# Sequential edits to a minibinder against a Flavobacterium RraB-domain protein

The target was a protein from Flavobacterium containing a regulator of ribonuclease activity B domain; the sequence used may be only one domain of it. The binder was an 84-residue minibinder with three helices. No binder described here was made or tested in a laboratory: structures and effects on binding alike are computed predictions.

Target sequence: MKKYLTILLGVLFGISSCQKKEVNNFEDRKQAEKEANKKVIKALIDGGDKLIVPREVFHWIYFKNENDKNNYLKEVIKKGFVLVSSNTIKDKFPYQLQIKRIDKVDENSVNEYAIYLWEKAIEYNGDYDGWETSIEKS

Starting binder sequence: VASFFLLALTEAYYKSKADGGEFELGDDGSASVTKDGKTVDLSDPTLQRQIRKAVRKALFSKDASDETEQKAAAKVIAKALAEQ

A model of the two together, with the target as the first chain:
């Protein structure tokens, strides 16, 4: 009785369950990106960085086709990102894009722009590959 | 350079050293691993992509740990060394 009702409610709320399941899966991936950001920030701190100085922060994004890369670039330029390089590599996502912007690297700042770039990469069928920056001891 | 890439390199360094590899990081940010007379350039953008991708995949797994991330990076480097 109770288990059949649970199964039936699951079917009746299928759209909601799919949306909840997709949102949870998407939110789990977003949380994993935030945890990765914490690890990079910890590496900066362990290197003596005080997280005070804005510096150039570099990002790597990879695409399956050049058109998606170009459209991604056009959009993120509007947010102040600058093209550094664009290469073709031997990979399932052969179109490599490197961009930069001067940013703070505290956790809240990083989670704003890195998560934005990650979400936009998904939107353009790309693969966001993380960020890197200099260690700034001042 | 401090980064997700440098984190992956640090993890690969410890694993490769345990496996008998020699990691070298230059003052200019260049990096290489040498084992059994074979050398891979960690500045190679294809290798860097492979390392980042493997480490990120391990980070996002249910079994994520510093050790699984280190193993993922070291596996990519070991494969690249074998292909020299």
């Amino acid at each position: 009785m109770k288990k059949y009702l649970t199964i039936l409610l699951g079917v009746l709320f299928g759209i909601s369950s799919c949306q909840k399941k997709e949102v949870n899966n998407f939110e789990d991936r977003k949380q994993a990106e935030k945890e990765a950001n914490k690890k990079v920030i910890k590496a900066l701190i362990d290197g003596g960085d005080k997280l005070i100085v804005p510096r150039e922060v570099f990002h790597w994004i990879y695409f399956k086709n050049e058109n998606d890369k170009n459209n991604y670039l056009k959009e993120v330029i509007k947010k102040g990102f600058v093209l550094v390089s664009s290469n073709t590599i031997k990979d399932k996502f052969p179109y490599q894009l490197q961009i930069k912007r001067i940013d703070k690297v505290d956790e809240n700042s990083v989670n704003e722009y890195a998560i934005y770039l990650w979400e936009k990469a998904i939107e353009y069928n790309g693969d966001y590959d993380g960020w890197e920056t200099s260690i700034e001891k001042s | 350079v401090a980064s997700f890439f440098l984190l992956a390199l640090t993890e690969a360094y410890y694993k490769s050293k345990a496996d008998g590899g020699e990691f070298e990081l230059g003052d200019d940010g260049s990096a290489s691993v040498t084992k059994d007379g074979k050398t891979v350039d960690l500045s190679d953008p294809t290798l860097q992509r492979q390392i980042r991708k493997a480490v990120r995949k391990a980070l996002f797994s249910k079994d994520a740990s510093d050790e699984t991330e280190q193993k993922a990076a070291a596996k990519v480097i070991a494969k690249a060394l074998a292909e020299q």

The target site combined two kinds of surface. One was rich in acid, with Glu33, Asp91, Asp127, Asp129 and Glu132 lying near the aromatic residues Trp60 and Tyr62. The other was a helical patch formed by Ala32, Ala36 and Lys39. Helix 2 of the starting binder covered much of both. Its Arg49, Arg52 and Arg56 formed salt bridges with the target's acids, while its Leu59 and Phe60 lay against the helical patch. In the loop before helix 1, the binder's Ser3 hydrogen-bonded to Glu132.

Each trial below was compared with the best design so far.

Trial 1. The edit was Arg56→Lys, in helix 2. Arg56 formed a salt bridge with the target's Glu33, hydrogen-bonded to the backbone of Tyr128 and rested against Asp129. Predicted binding of the target after Arg56→Lys remained comparable, and the edit was not carried forward. The modelled pose shifted, and Lys56 now lay against Leu12 and Gly14 of the target. The positive charge was kept but its acidic partners were not, so the contacts did not explain the even result.

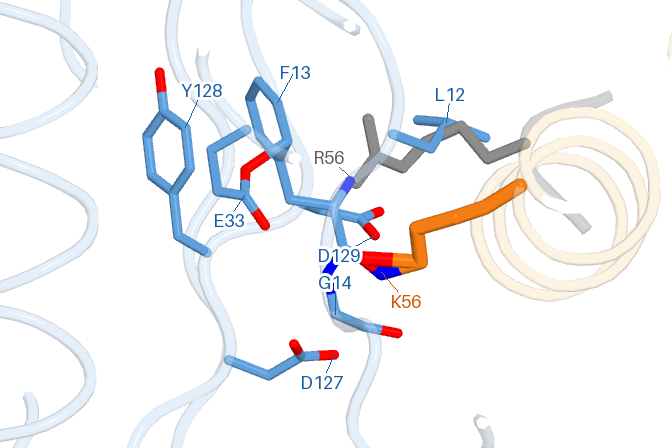
Close-up of Arg56→Lys with the old side chain in gray, the new one in orange and target residues Leu12, Phe13, Gly14, Glu33, Asp127, Tyr128 and Asp129 in blue. The close-ups each come from a single predicted structure, whose polar contacts are dashed; a bond that most other predictions lack is treated as absent in the text.

Trial 2. The edit was Arg49→Leu, in helix 2. Arg49 formed salt bridges with the target's Asp91, Asp127 and Asp129 and lay against Tyr62 and Ile89. With Arg49→Leu, the hold of the binder on the target was predicted to loosen, and the edit was dropped. No reliable pose was obtained, so no new contacts can be described. A likely reason is that leucine, being uncharged, could not pair with the three aspartates.

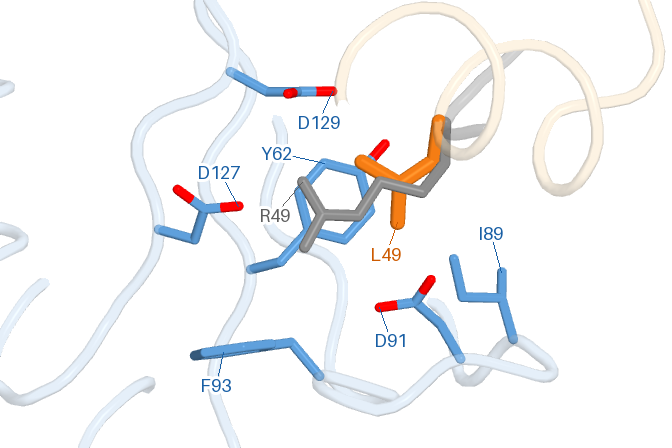
Close-up of Arg49→Leu, with the variant laid onto the earlier design's pose, and target residues Tyr62, Ile89, Asp91, Phe93, Asp127 and Asp129.

Trial 3. Two helix 2 edits were made together, Arg52→Gln and Arg56→Met. Arg52 formed salt bridges with the target's Asp129 and Glu132, hydrogen-bonded to Tyr62 and lay against Trp60; Arg56 had the contacts described in trial 1. The predicted interface with both edits was likely equal to that of the best design so far, which was kept. The pose shifted. Gln52 made only slight contact with Tyr62 and Asp129, and Met56 rested against Leu9 and Val11. Elsewhere, the binder's Val1 and Phe4 gained backbone hydrogen bonds to Gln98 and Glu132, and its Phe5 met Ile7. These new contacts may have offset the lost charge pairs.

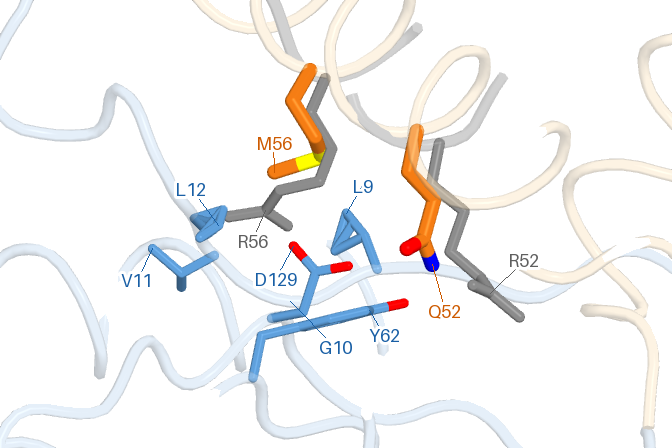
Close-up of Arg52→Gln and Arg56→Met, with the old binder laid onto the new pose, and target residues Leu9, Gly10, Val11, Leu12, Tyr62 and Asp129.

Trial 4. The edit was Phe4→Ala, in helix 1. Phe4 had no lasting contact with the target. Relative to the best design so far, Phe4→Ala was predicted to leave complex formation unaffected, and it was not adopted. In a shifted pose, the backbone of Ala4 hydrogen-bonded to the target's Glu132, and that of the binder's Val1 to Gln98. The even result fits the loss of a side chain that had not been engaged.

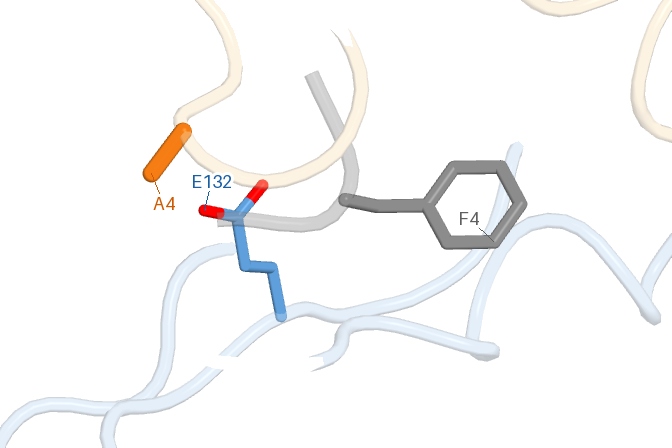
Close-up of Phe4→Ala, with the old binder laid onto the new pose, and target residue Glu132.

Trial 5. The edit was Pro45→Leu, near the start of helix 2. Pro45 only grazed the target's Ile89 and Gln96. The binder with Pro45→Leu was predicted to be a stronger hit than the best design so far, and the edit was carried forward. Leu45 rested against Asn87, the backbone of Phe4 now hydrogen-bonded to Glu132, and Arg49 also lay against Asp129. Because the whole pose shifted, the new contact at position 45 could not by itself account for the gain.

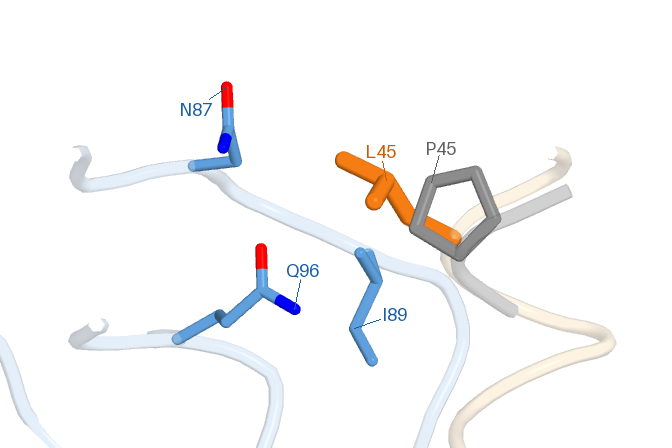
Close-up of Pro45→Leu with target residues Asn87, Ile89 and Gln96.

Trial 6. The edit was Arg49→Tyr. Arg49 still formed salt bridges with the target's Asp91, Asp127 and Asp129, and lay against Tyr62 and Ile89. Predicted binding of the target after Arg49→Tyr deteriorated, and the edit was rejected. Tyr49 was far from idle: it hydrogen-bonded to Asp127 and touched Tyr62, Ile89, Asp91, Phe93 and Asp129. In the shifted pose, however, Arg52 lost Trp60, Arg56 lost its bond to the Tyr128 backbone, and Phe4 lost its bond to Glu132. As with leucine here, a neutral side chain probably could not replace arginine's charge among the aspartates.

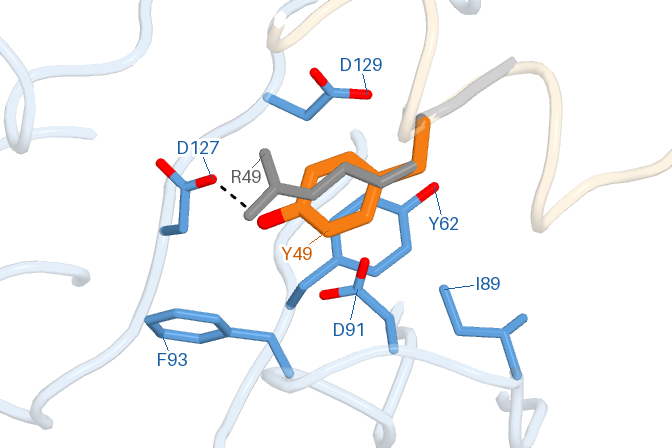
Close-up of Arg49→Tyr, with the old binder laid onto the new pose, and target residues Tyr62, Ile89, Asp91, Phe93, Asp127 and Asp129.

Trial 7. The edit was Phe5→Arg, in helix 1. Phe5 lay against the target's Ala43. With Phe5→Arg, the hold of the binder on the target was predicted to tighten, and the edit was carried forward. Arg5 rested against Glu132 and hydrogen-bonded to it through its backbone. Phe4 gained contact with Phe58 and Thr133, and Arg56 with Gly130. Some contacts disappeared, including salt bridges from Arg56 to Asp129 and from the binder's Asp66 to Lys39. Placing a positive side chain beside an acidic residue is a plausible source of the gain.

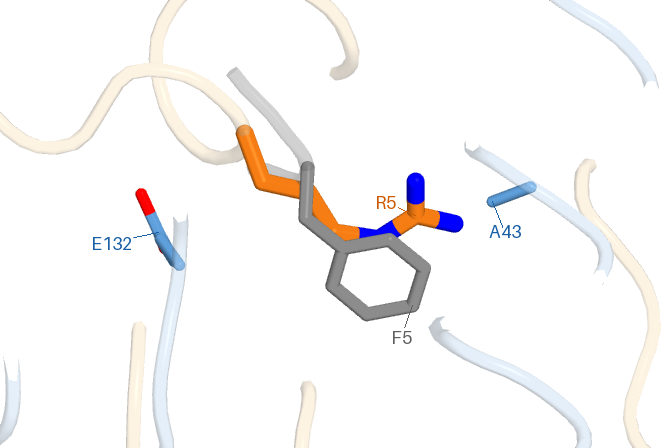
Close-up of Phe5→Arg with target residues Ala43 and Glu132.

Trial 8. The edit was Lys75→Ala, in helix 3. Lys75 had no lasting contact with the target. The predicted interface with Lys75→Ala was likely equal to that of the best design so far, which stayed in place. Ala75 made no contact either. Small changes occurred elsewhere: Arg56 regained its salt bridge with Asp129, while the backbone of the binder's Ser61 lost a hydrogen bond to Lys39. The simplest reading is that position 75 lay outside the interface.

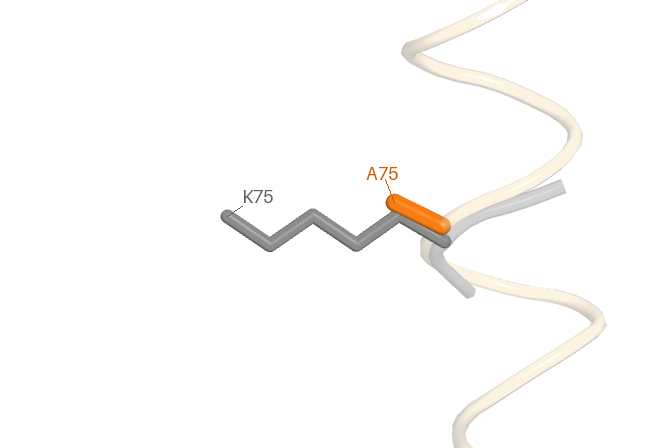
Close-up of Lys75→Ala, where no target residue is close enough to be drawn.

Trial 9. The edit was Leu45→Ile. Leu45 rested against the target's Asn87. Relative to the best design so far, Leu45→Ile was predicted to leave complex formation unaffected, and leucine was retained. Ile45 touched both Asn87 and Ile89, but the neighboring Thr46 lost its hydrogen bond to the backbone of Lys90. The two side chains are similar in size and equally nonpolar, which probably explains the small effect.

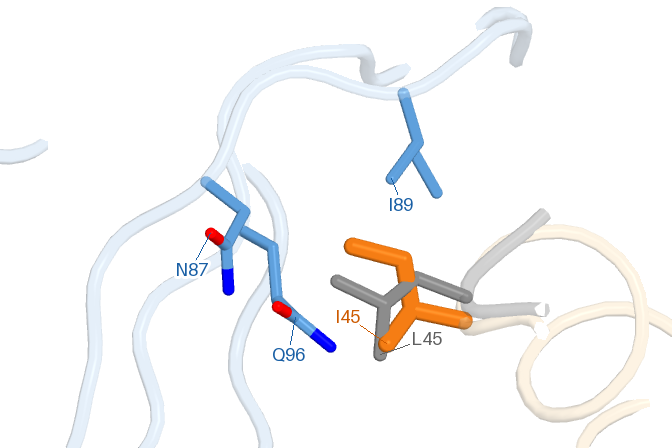
Close-up of Leu45→Ile with target residues Asn87, Ile89 and Gln96.

Trial 10. Two edits were combined, Phe4→Gln in helix 1 and Ser65→Thr in a loop. Phe4 lay against the target's Phe58 and Thr133 and hydrogen-bonded through its backbone to Glu132; Ser65 had no lasting contact. The binder with both edits was predicted to be a comparable hit to the best design so far, and neither was adopted. Gln4 kept the backbone bond but lost the other two contacts, while the backbone of Val1 gained a bond to Gln98. Thr65 remained clear of the target. The gain at Val1 may have balanced the loss at position 4.

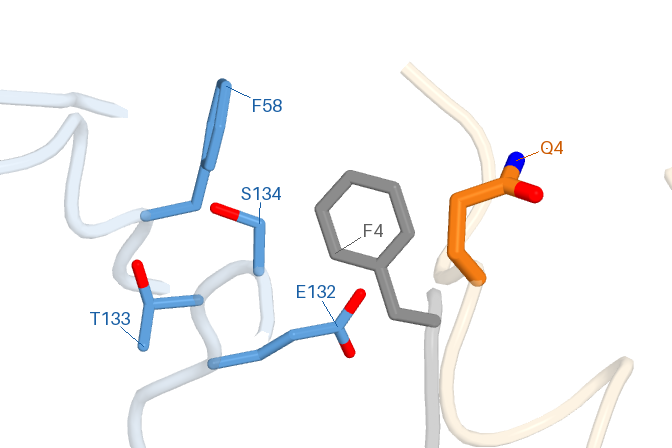
Close-up of Phe4→Gln with target residues Phe58, Glu132, Thr133 and Ser134.

Trial 11. The edit was Arg52→Met. Arg52 formed a salt bridge with the target's Glu132 and lay against Trp60 and Asp129. Predicted binding of the target after Arg52→Met deteriorated, and the edit was dropped. In a shifted pose, Met52 made only passing contact with Asp129. Phe4 and Arg5 also lost contacts, although the binder's Lys53 gained a salt bridge with Asp91. Losing the charge pair with Glu132 probably contributed, though trial 3 showed that a different pose could tolerate a neutral residue here.

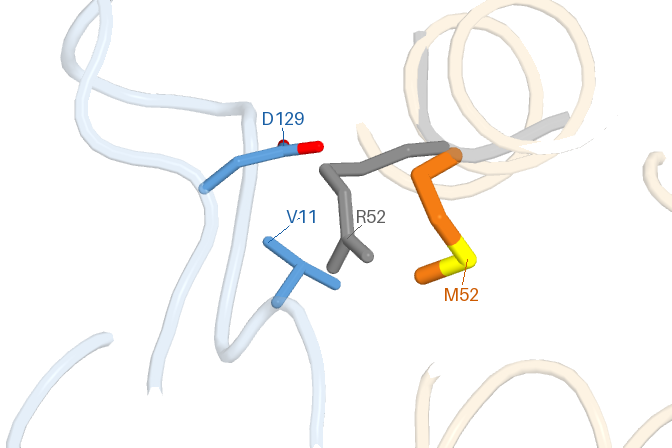
Close-up of Arg52→Met, with the old binder laid onto the new pose, and target residues Val11 and Asp129.

Trial 12. Phe4→Gln was tried again, now with Thr10→Val, also in helix 1. Phe4 had the same contacts as in trial 10, and Thr10 had none that lasted. With this pair, the hold of the binder on the target was predicted to tighten, and both edits were carried forward. Gln4 kept its backbone bond to Glu132, Val1 gained one to Gln98, and Val10 stayed clear of the target. These were the same interface changes as in trial 10, so the contacts did not explain the different outcome, and neither edit can be credited alone.

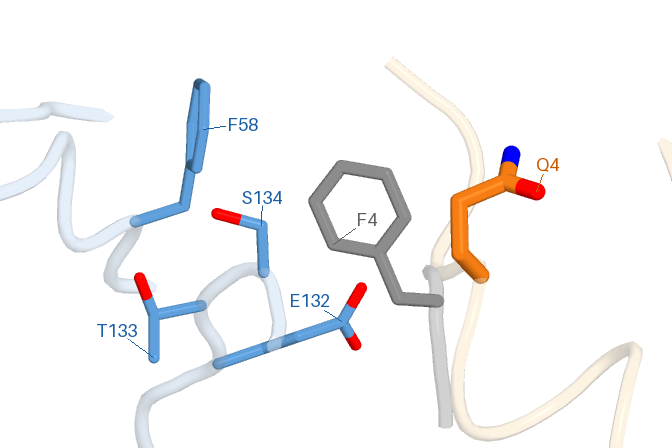
Close-up of Phe4→Gln with target residues Phe58, Glu132, Thr133 and Ser134.

Trial 13. The edit was Ala58→Ile, in helix 2. Ala58 had no lasting contact with the target. The predicted interface with Ala58→Ile was likely equal to that of the best design so far, and alanine was kept. Ile58 only brushed Lys39. The added nonpolar bulk apparently found little surface to cover.

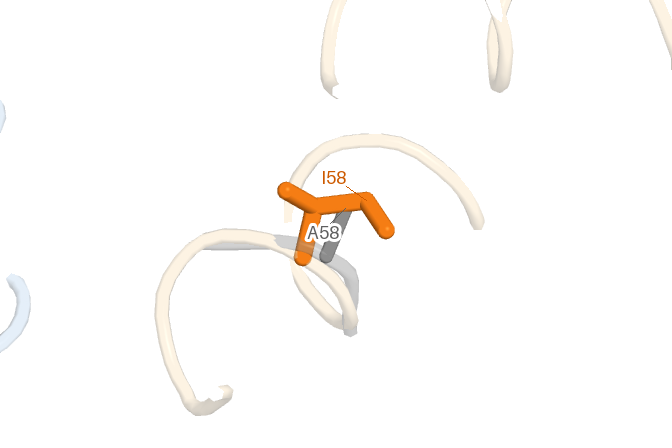
Close-up of Ala58→Ile, where no target residue is close enough to be drawn.

Trial 14. The edit was Leu45→Pro, which restored the starting residue. Leu45 now rested against the target's Asn87 and Ile89. Relative to the best design so far, Leu45→Pro was predicted to leave complex formation unaffected, and leucine stayed. Pro45 kept Asn87 but lost Ile89. The benefit of leucine seen in trial 5 therefore seemed to depend on the rest of the design.

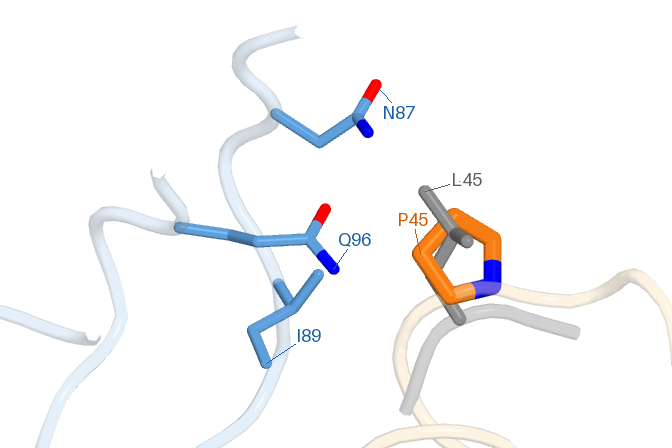
Close-up of Leu45→Pro with target residues Asn87, Ile89 and Gln96.

Trial 15. Two edits were combined, Arg5→Ser in helix 1 and Phe60→Glu at the end of helix 2. Arg5 lay against the target's Glu132 and bonded to it through its backbone; Phe60 covered Ala32, Glu33 and Ala36. The binder with both edits was predicted to be a far weaker hit than the best design so far, and they were rejected. Ser5 still held Glu132, but Glu60 left the helical patch and only grazed Phe13 in a shifted pose. The salt bridge from Arg52 to Glu132 and the Val1 bond were also lost. Replacing a nonpolar ring with a charged side chain likely did much of the harm, though the edits were not separated.

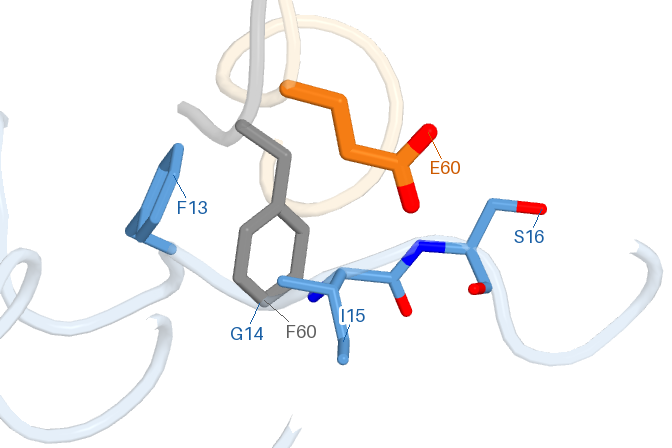
Close-up of Phe60→Glu, with the old binder laid onto the new pose, and target residues Phe13, Gly14, Ile15 and Ser16.

Trial 16. Two helix 3 edits were combined, Ala74→Gly and Ile77→Val. Neither original residue had lasting contact with the target. Predicted binding after these edits remained comparable, and they were not carried forward. Gly74 and Val77 made no contact either, which fits a pair of positions away from the interface.

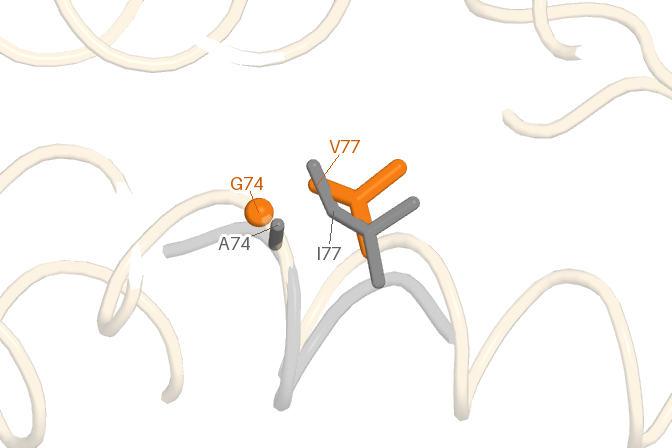
Close-up of Ala74→Gly and Ile77→Val, where no target residue is close enough to be drawn.

Trial 17. Two edits were combined, Ser3→Thr in the first loop and Arg56→Tyr in helix 2. Ser3 hydrogen-bonded to the target's Glu132 and lay against Trp60; Arg56 formed a salt bridge with Glu33, bonded to the backbone of Tyr128 and touched Asp129 and Gly130. With this pair, the hold of the binder on the target was predicted to loosen greatly, and the edits were dropped. Thr3 made only faint contact with Glu132. Tyr56 hydrogen-bonded to Glu33 and still met Asp129 and Gly130, but lost the Tyr128 bond. Arg52 lost its salt bridge with Glu132, and Val1 its bond to Gln98. The loss of positive charge at position 56 may have contributed, but the two edits cannot be told apart.

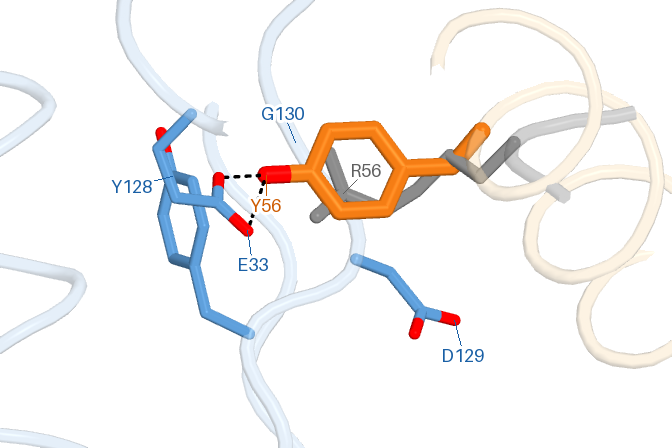
Close-up of Arg56→Tyr with target residues Glu33, Tyr128, Asp129 and Gly130.

Trial 18. Two helix 3 edits were combined, Lys71→Glu and Lys75→Ala. Neither lysine had lasting contact with the target. The predicted interface with both edits was likely equal to that of the best design so far, which was retained. Glu71 and Ala75 made no contact, so even a reversal of charge at position 71 appeared to matter little at this distance from the target.

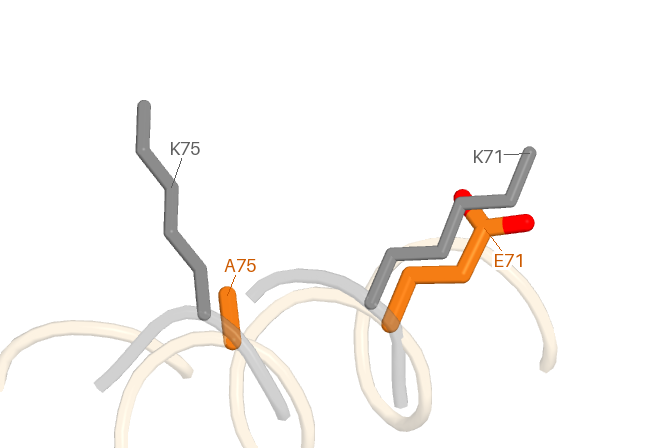
Close-up of Lys71→Glu and Lys75→Ala, where no target residue is close enough to be drawn.

The overall best was the design from trial 12, which carried Phe4→Gln, Phe5→Arg, Thr10→Val and Pro45→Leu. It was predicted to bind far better than the starting design.

Final binder sequence: VASQRLLALVEAYYKSKADGGEFELGDDGSASVTKDGKTVDLSDLTLQRQIRKAVRKALFSKDASDETEQKAAAKVIAKALAEQ

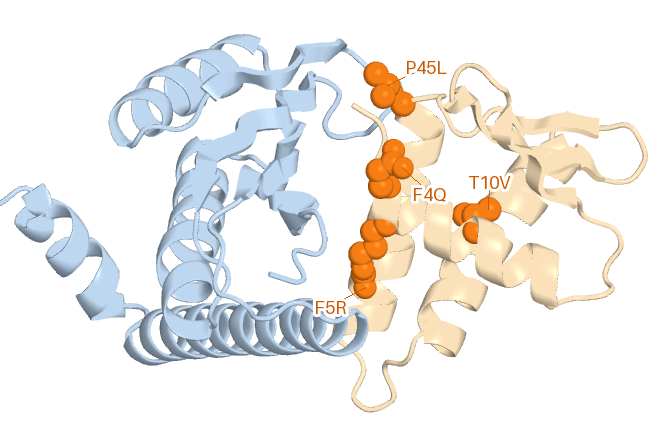
The whole final complex, with the target in pale blue, the binder in pale orange and the side chains that differ from the start as orange spheres.

For this target, the predictions favored a binder that meets the acidic surface with positive charge and the helical patch with nonpolar side chains. Position 49 gave the clearest lesson: arginine faced Asp91, Asp127 and Asp129, and both leucine and tyrosine were predicted to be worse. Arginine was also favored at position 52, beside Glu132, although glutamine there was tolerated within a double edit that shifted the pose. At position 56, arginine linked Glu33 to the Tyr128 backbone in the final model; lysine was predicted to be equal in the starting design, and the harm seen with tyrosine came alongside a change at Ser3. Arginine at position 5 was favored over phenylalanine, next to Glu132.

Phe60 suited the patch around Ala32 and Ala36, and a negative charge there is best avoided, with the caution that glutamate was tested only together with a change at position 5. Position 45 accepted leucine, isoleucine or proline in the later designs. Glutamine at position 4 was favored only in company with valine at position 10. The helix 3 positions tested, 71, 74, 75 and 77, offered little leverage on predicted binding.